Researcher: The target is the phage gp6-like head-tail connector protein from Oscillospiraceae.

Target sequence: MDRTSELEKVYRQLPDITDDDKLIVNDLYDDCYNIALEKSNRKTGQETSALLAIIRGTTIAAYNKRGDEGMTGSTTGGQSFSYQDLEDQLTKRILGANLRVYRL

Starting minibinder: STALRLGEQMVQIEDYIKQNPHSPDLAAVVERMLAEADRTYRALSAEDREMFRANFERFKRLVHAKLARLAAQ

Structure prediction before any mutation:
């Protein structure tokens, strides 16, 4: 996985993003990436294209809801998902796409 | 959430088998853990149950196949 390349894919879907807001996207992406590896039972380097697409899509959804006040866990304007919300969404998307590796 | 709990239960089942492959109670304990996971699966919304159906059914088949392999050793 090339983090810079993945982030560029995210930025291209956010055409009005500022350099300061890119820092927010980067943090959301890193959280989604780490959660996705955990919930899929994978290590760094075991990402699939389908898993990376889920990570990018969840990052974009979280960022786009950033301006909505009243979202679970929001304490300032611009927070759209709590860490728990990211875990919930990634778990659903990963299990639904059958991307978890089983150790049996 | 219920989906998170289901994922955690699946990990617990895998870990128990890995840590106790020769326990005389393995099958009984794992079947109880599978029953708990099945209750969690049934507590999901209808949408989530349909989305996870193939994945959860496959997981149960893999667990039962593993138990059968260990019992034959």
């Amino acid at each position: 996985m090339d983090r810079t390349s993945e982030l560029e894919k995210v930025y291209r879907q956010l055409p009005d993003i500022t350099d300061d807001d890119k820092l927010i996207v980067n943090d959301l992406y890193d959280d989604c990436y780490n959660i996705a590896l955990e919930k899929s039972n994978r290590k760094t380097g075991q990402e699939t294209s389908a898993l990376l697409a889920i990570i990018r899509g969840t990052t974009i959804a979280a960022y786009n809801k950033r301006g909505d006040e009243g979202m679970t866990g929001s304490t300032t304007g611009g927070q759209s998902f709590s860490y728990q919300d990211l875990e919930d969404q990634l778990t659903k998307r990963i299990l639904g796409a059958n991307l978890r590796v089983y150790r049996l | 959430s219920t989906a998170l709990r289901l994922g955690e239960q699946m990990v617990q089942i895998e870990d128990y088998i890995k840590q106790n492959p020769h326990s005389p109670d393995l099958a009984a304990v794992v079947e109880r853990m599978l029953a708990e996971a099945d209750r969690t699966y049934r507590a999901l919304s209808a949408e989530d149950r349909e989305m996870f159906r193939a994945n959860f059914e496959r997981f149960k088949r893999l667990v039962h196949a593993k138990l059968a392999r260990l019992a034959a050793q």

Modeller: All structures and binding effects here are a prediction model's plausible guesses, not measurements.

Researcher: The first step is R58->L in binder helix 3, where the arginine grazes target N98 and Y102. Is predicted binding stronger or weaker?

Modeller: About equal, so the starting design remains our template. Leucine only brushes N98, suggesting little was at stake.

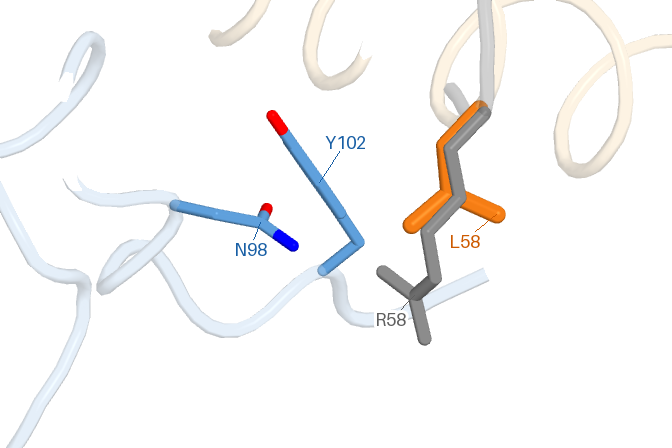
R58->L beside target N98 and Y102, with the old side chain gray, the new orange and target residues blue. Each close-up shows one of several predicted models, with close polar atoms joined by dashes; the discussion ignores those that don't recur across predictions.

Researcher: Binder E14, in helix 1, forms salt bridges with target R100 and R103, while V63, in helix 3, rests against target L104. Should I order E14->Q with V63->I?

Modeller: Predicted binding is far worse, with no reliable placement of the binder. Losing the charge may be responsible, though neither mutation is isolated.

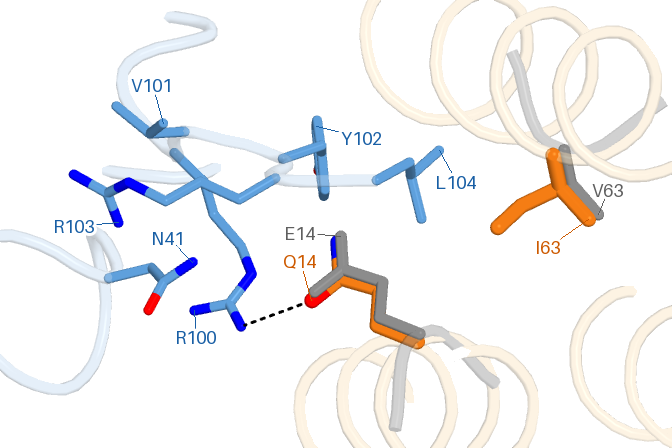
E14->Q and V63->I with target R100, R103 and L104.

Researcher: Binder A3, in helix 1, touches target K92. Should we expect improvement from A3->Y with E14->F, again replacing the bridging glutamate?

Modeller: No, expect a steep decline. No trustworthy complex emerges. Phenylalanine cannot form salt bridges, but the bulky tyrosine could also contribute.

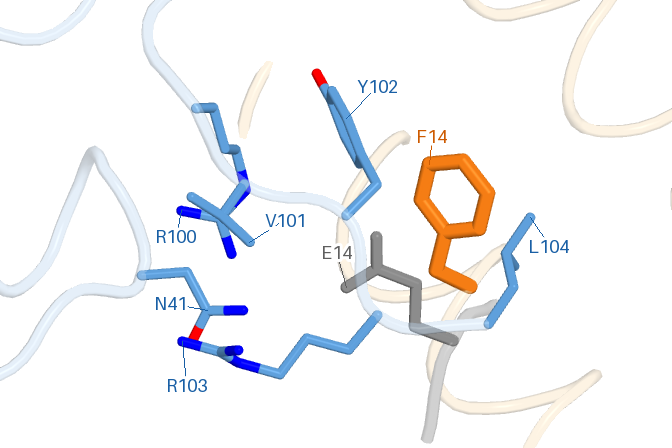
E14->F near target R100, Y102 and R103.

Researcher: In helix 1, L4 lies against target E87 and D88, and V11 skims target R100 and R103. Would L4->K with V11->M be preferred?

Modeller: No, the template is predicted to bind better. Lysine pairs with E87 but leaves D88, and methionine hardly reaches target E38 and R100. An exposed salt bridge may not repay lost packing.

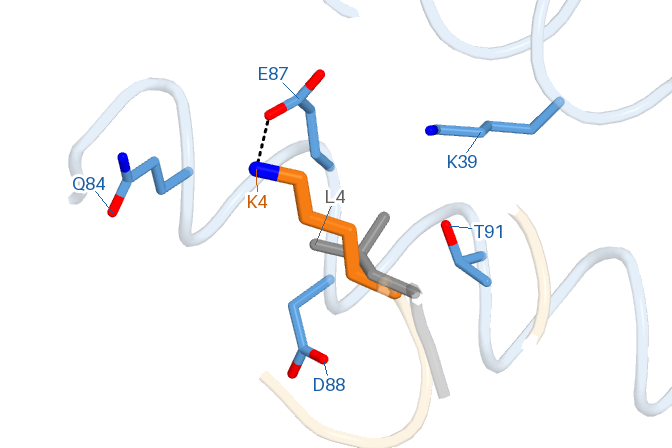
L4->K near target E87 and D88.

Researcher: V11->Q alone, at the fringe of those target arginines: good idea or bad?

Modeller: Good: predicted affinity rises, and this becomes the template. Glutamine hydrogen-bonds to target N41 and R100, and binder E14 also bonds to N41. A longer, polar side chain probably suits this polar patch.

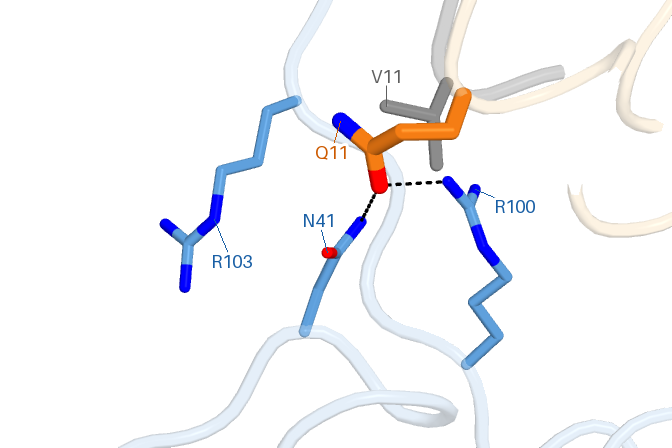
V11->Q with target N41, R100 and R103.

Researcher: N55, in helix 3, touches target N98 and hydrogen-bonds to target Y102 and the L95 backbone. Would N55->D make the complex more or less stable?

Modeller: About equally stable in the model, so the template stays. Aspartate keeps N98 and Y102 but loses the L95 bond. A new bond from binder R58 to N98 may compensate.

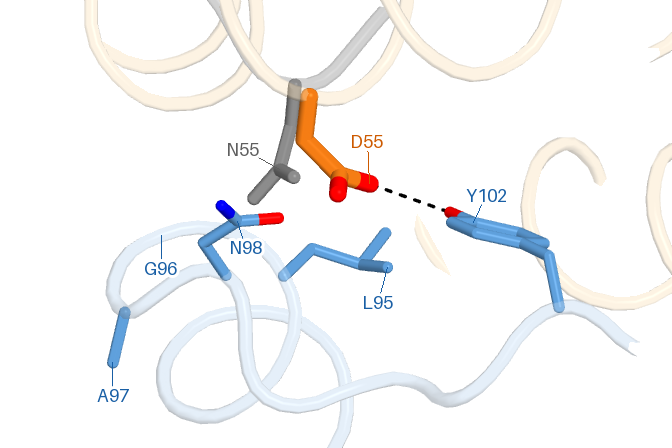
N55->D with target L95, N98 and Y102.

Researcher: L4->H replaces a leucine now resting on target E87. Stronger or weaker?

Modeller: Much weaker, by prediction. Histidine hydrogen-bonds to target K39 instead, and binder Q11 loses its bond to target N41. The site may prefer flexible, nonpolar packing.

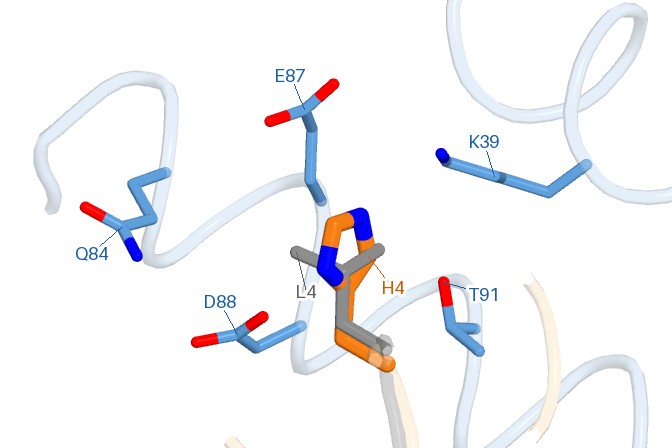
L4->H near target K39 and E87.

Researcher: K66, in helix 3, leans on target L104. If I order K66->L, does it bind better or worse?

Modeller: Far worse in the prediction. Leucine still meets L104, and binder L62 joins it, although Q11 loses target N41. These contacts don't explain so large a drop.

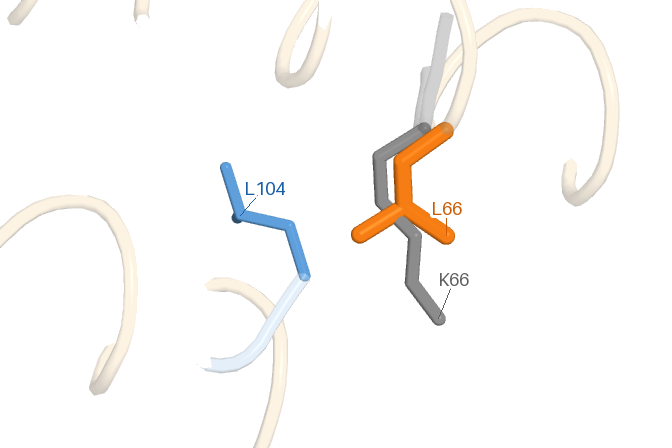
K66->L beside target L104.

Researcher: G7, in helix 1, has no lasting target contact. Should we expect G7->D to help?

Modeller: Yes, improvement is expected, and it joins the template. Aspartate forms salt bridges with target K39 and R100 and touches T91, while binder E14 and D15 regain bridges to target R103. That charge pairing probably outweighs the loss of binder Q11's hydrogen bonds.

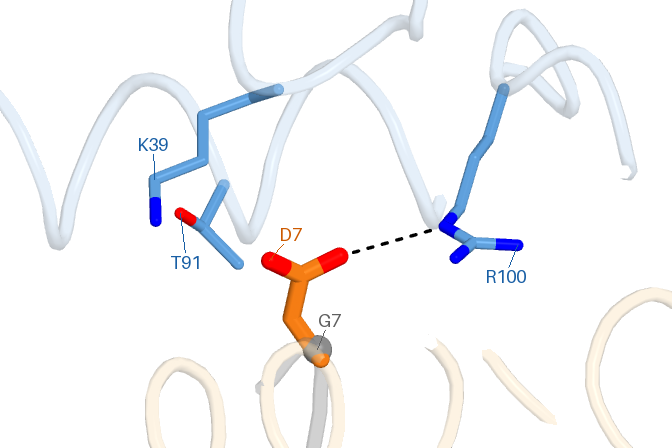
G7->D with target K39, T91 and R100.

Researcher: L62, in helix 3, sits against target Y102. Would L62->Q be preferred over the template?

Modeller: No, neither is predicted to bind better, so leucine stays. Glutamine touches the same tyrosine, apparently an adequate substitute.

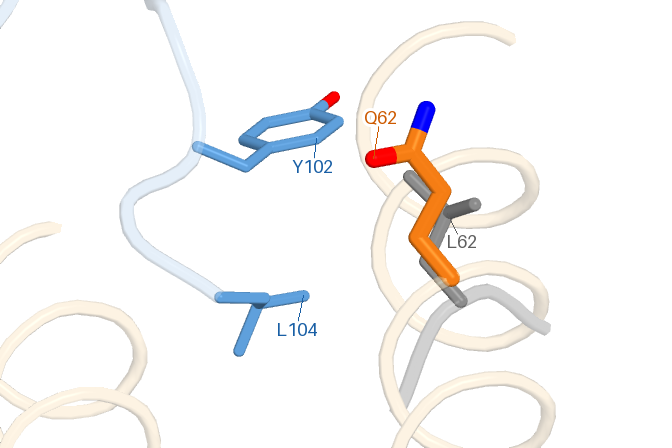
L62->Q near target Y102 and L104.

Researcher: Binder L4 now only grazes target K39, E87, D88 and T91, and M51, in helix 3, contacts target G96. L4->M with M51->Q: good idea or bad?

Modeller: Good: computed affinity rises, and both enter the template. Methionine settles against E87, D88 and T91, while glutamine just brushes target L95 and G96. Methionine's flexible reach may help, but the credit can't be divided.

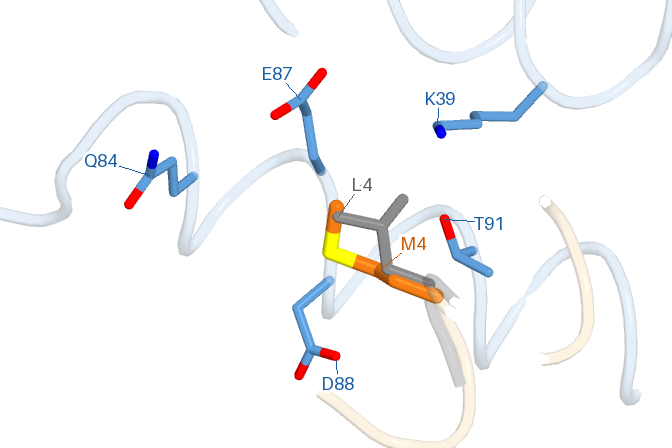
L4->M with target E87, D88 and T91.

Researcher: Binder E14 bridges target R100 and R103, bonds to the R103 backbone and touches L104. Is the complex more or less stable with E14->D?

Modeller: Far less stable, as modelled. Only the L104 contact survives, and binder D15 loses its bridge too. The charge is unchanged, so aspartate is probably too short.

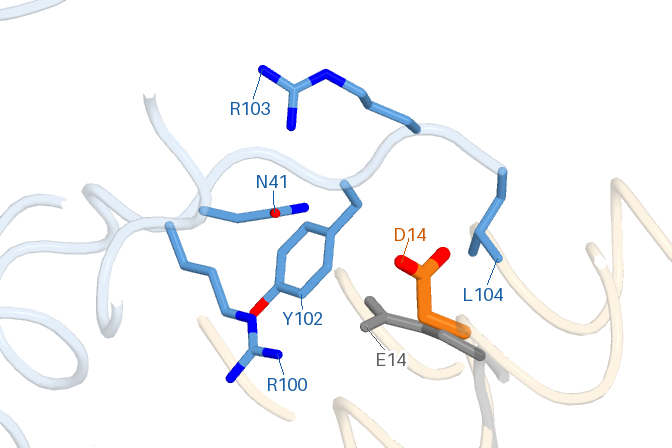
E14->D with target R100, R103 and L104.

Researcher: N55->D comes up on this newer template, where asparagine still bonds to target Y102 and the L95 backbone. Stronger or weaker?

Modeller: Predicted to be weaker this time. Aspartate again keeps target N98 and Y102, but its side chain cannot donate a hydrogen bond to L95. Binder R58 gains no bond here, which may explain the difference.

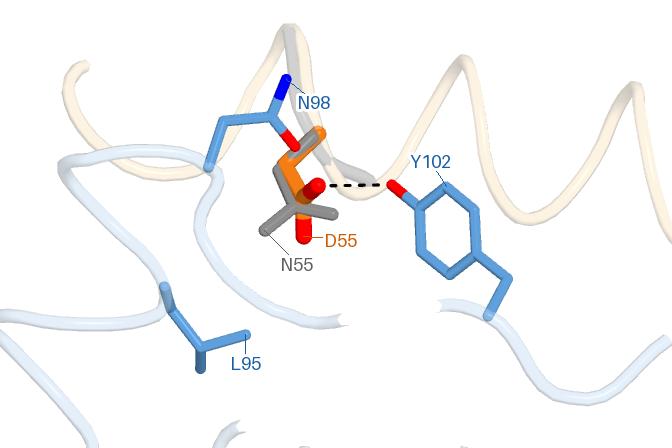
N55->D beside target L95, N98 and Y102.

Researcher: In helix 3, F52 covers target K92, L95 and G96, and R58 now lies against target Y102. Is F52->I with R58->Q worth ordering?

Modeller: Expected binding is about the same, so neither is kept. Isoleucine retains only L95, while glutamine keeps Y102 and bonds to target N98. Losses and gains may cancel.

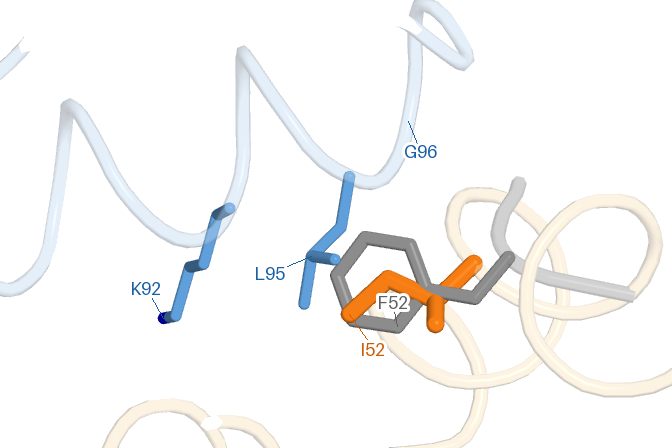
F52->I with target K92, L95 and G96.

Researcher: Should we expect improvement from E14->L with N55->G, replacing the partners of the target's arginines and L95 backbone?

Modeller: No, expect a large decline. Leucine touches target Y102 and L104 without salt bridges, and glycine scarcely reaches target N98. Stripping two polar anchors is the likely cause.

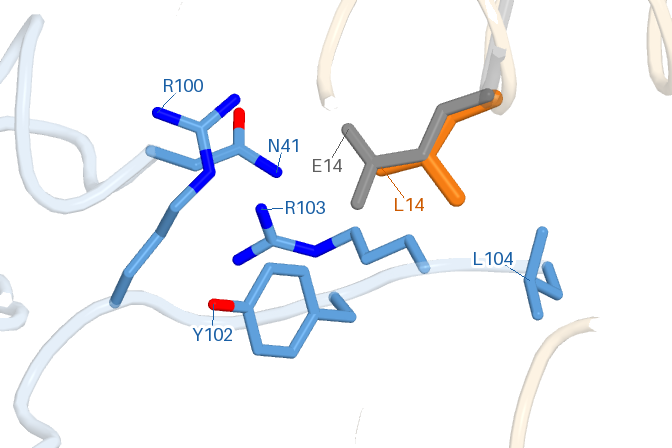
E14->L near target R100, Y102, R103 and L104.

Researcher: In helix 1, M4 meets target E87, D88 and T91, and M10 meets target R100. Would M4->D with M10->E be preferred?

Modeller: No, the template is predicted to bind far better. The variant has no dependable binding arrangement. Aspartate may be repelled by E87 and D88, though the glutamate's share is unknown.

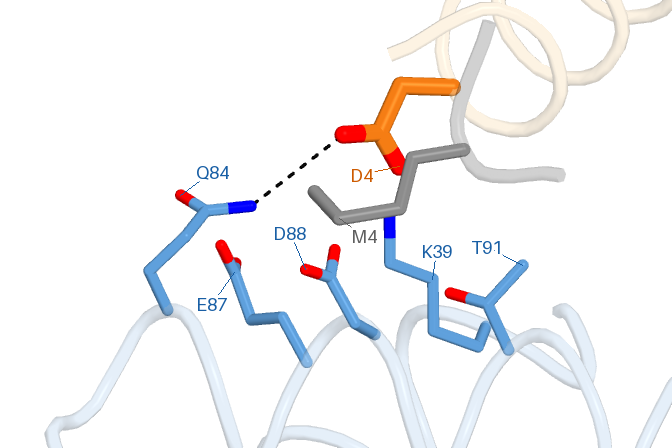
M4->D near target E87, D88 and T91.

Researcher: A65, in helix 3, makes no consistent target contact. A65->E: good idea or bad?

Modeller: Neither, really. Predicted binding holds steady and the template stays, probably because glutamate finds no regular partner either.

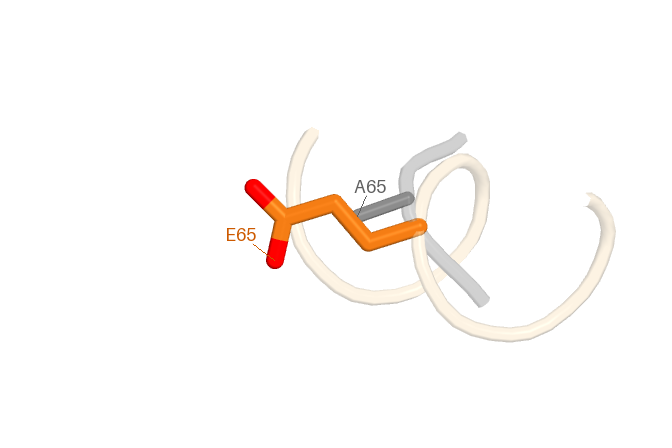
A65->E, with no target residue close enough to draw.

Researcher: Which design comes out best overall?

Modeller: The one carrying L4->M, G7->D, V11->Q and M51->Q. It is predicted to bind far better than the start, with a confidently modelled interface.

Final sequence: STAMRLDEQMQQIEDYIKQNPHSPDLAAVVERMLAEADRTYRALSAEDREQFRANFERFKRLVHAKLARLAAQ

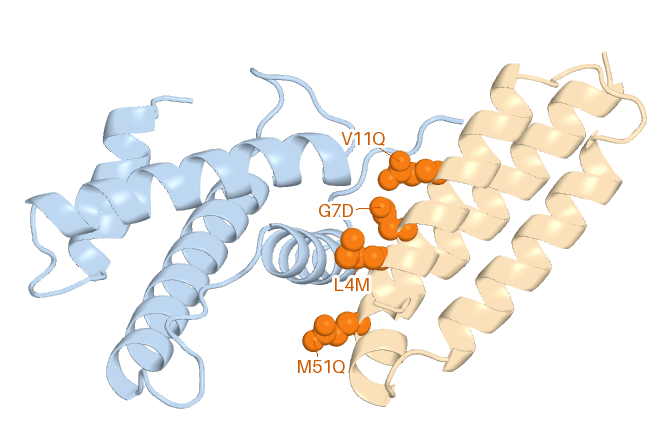
The final complex, with the target pale blue, the binder pale orange and mutated side chains as orange spheres.

Researcher: What does this target want from a binder?

Modeller: The predictions favor acidic side chains on helix 1 that reach the target's basic ones: D7 for target K39 and R100, E14 for R100 and R103, and D15 for R103. Every variant replacing E14 fares far worse, even with aspartate. Binder position 4 appears to suit a flexible, nonpolar chain such as methionine. Glutamine at 11 helps when introduced, although its hydrogen bonds don't persist.

On helix 3, they favor N55 as a hydrogen-bond donor to the target's L95 backbone, and lysine over leucine at 66. Binder D48 pairs with target K92, F52 covers target K92, L95 and G96, and binder F59, L62 and V63 supply nonpolar packing around target Y102 and L104. Binder positions 58, 62 and 65 tolerate the substitutions tried. The predictions argue against shortening or neutralizing E14, removing the donor at 55, or putting histidine or a charged residue at 4, though the charged ones appear only alongside other mutations.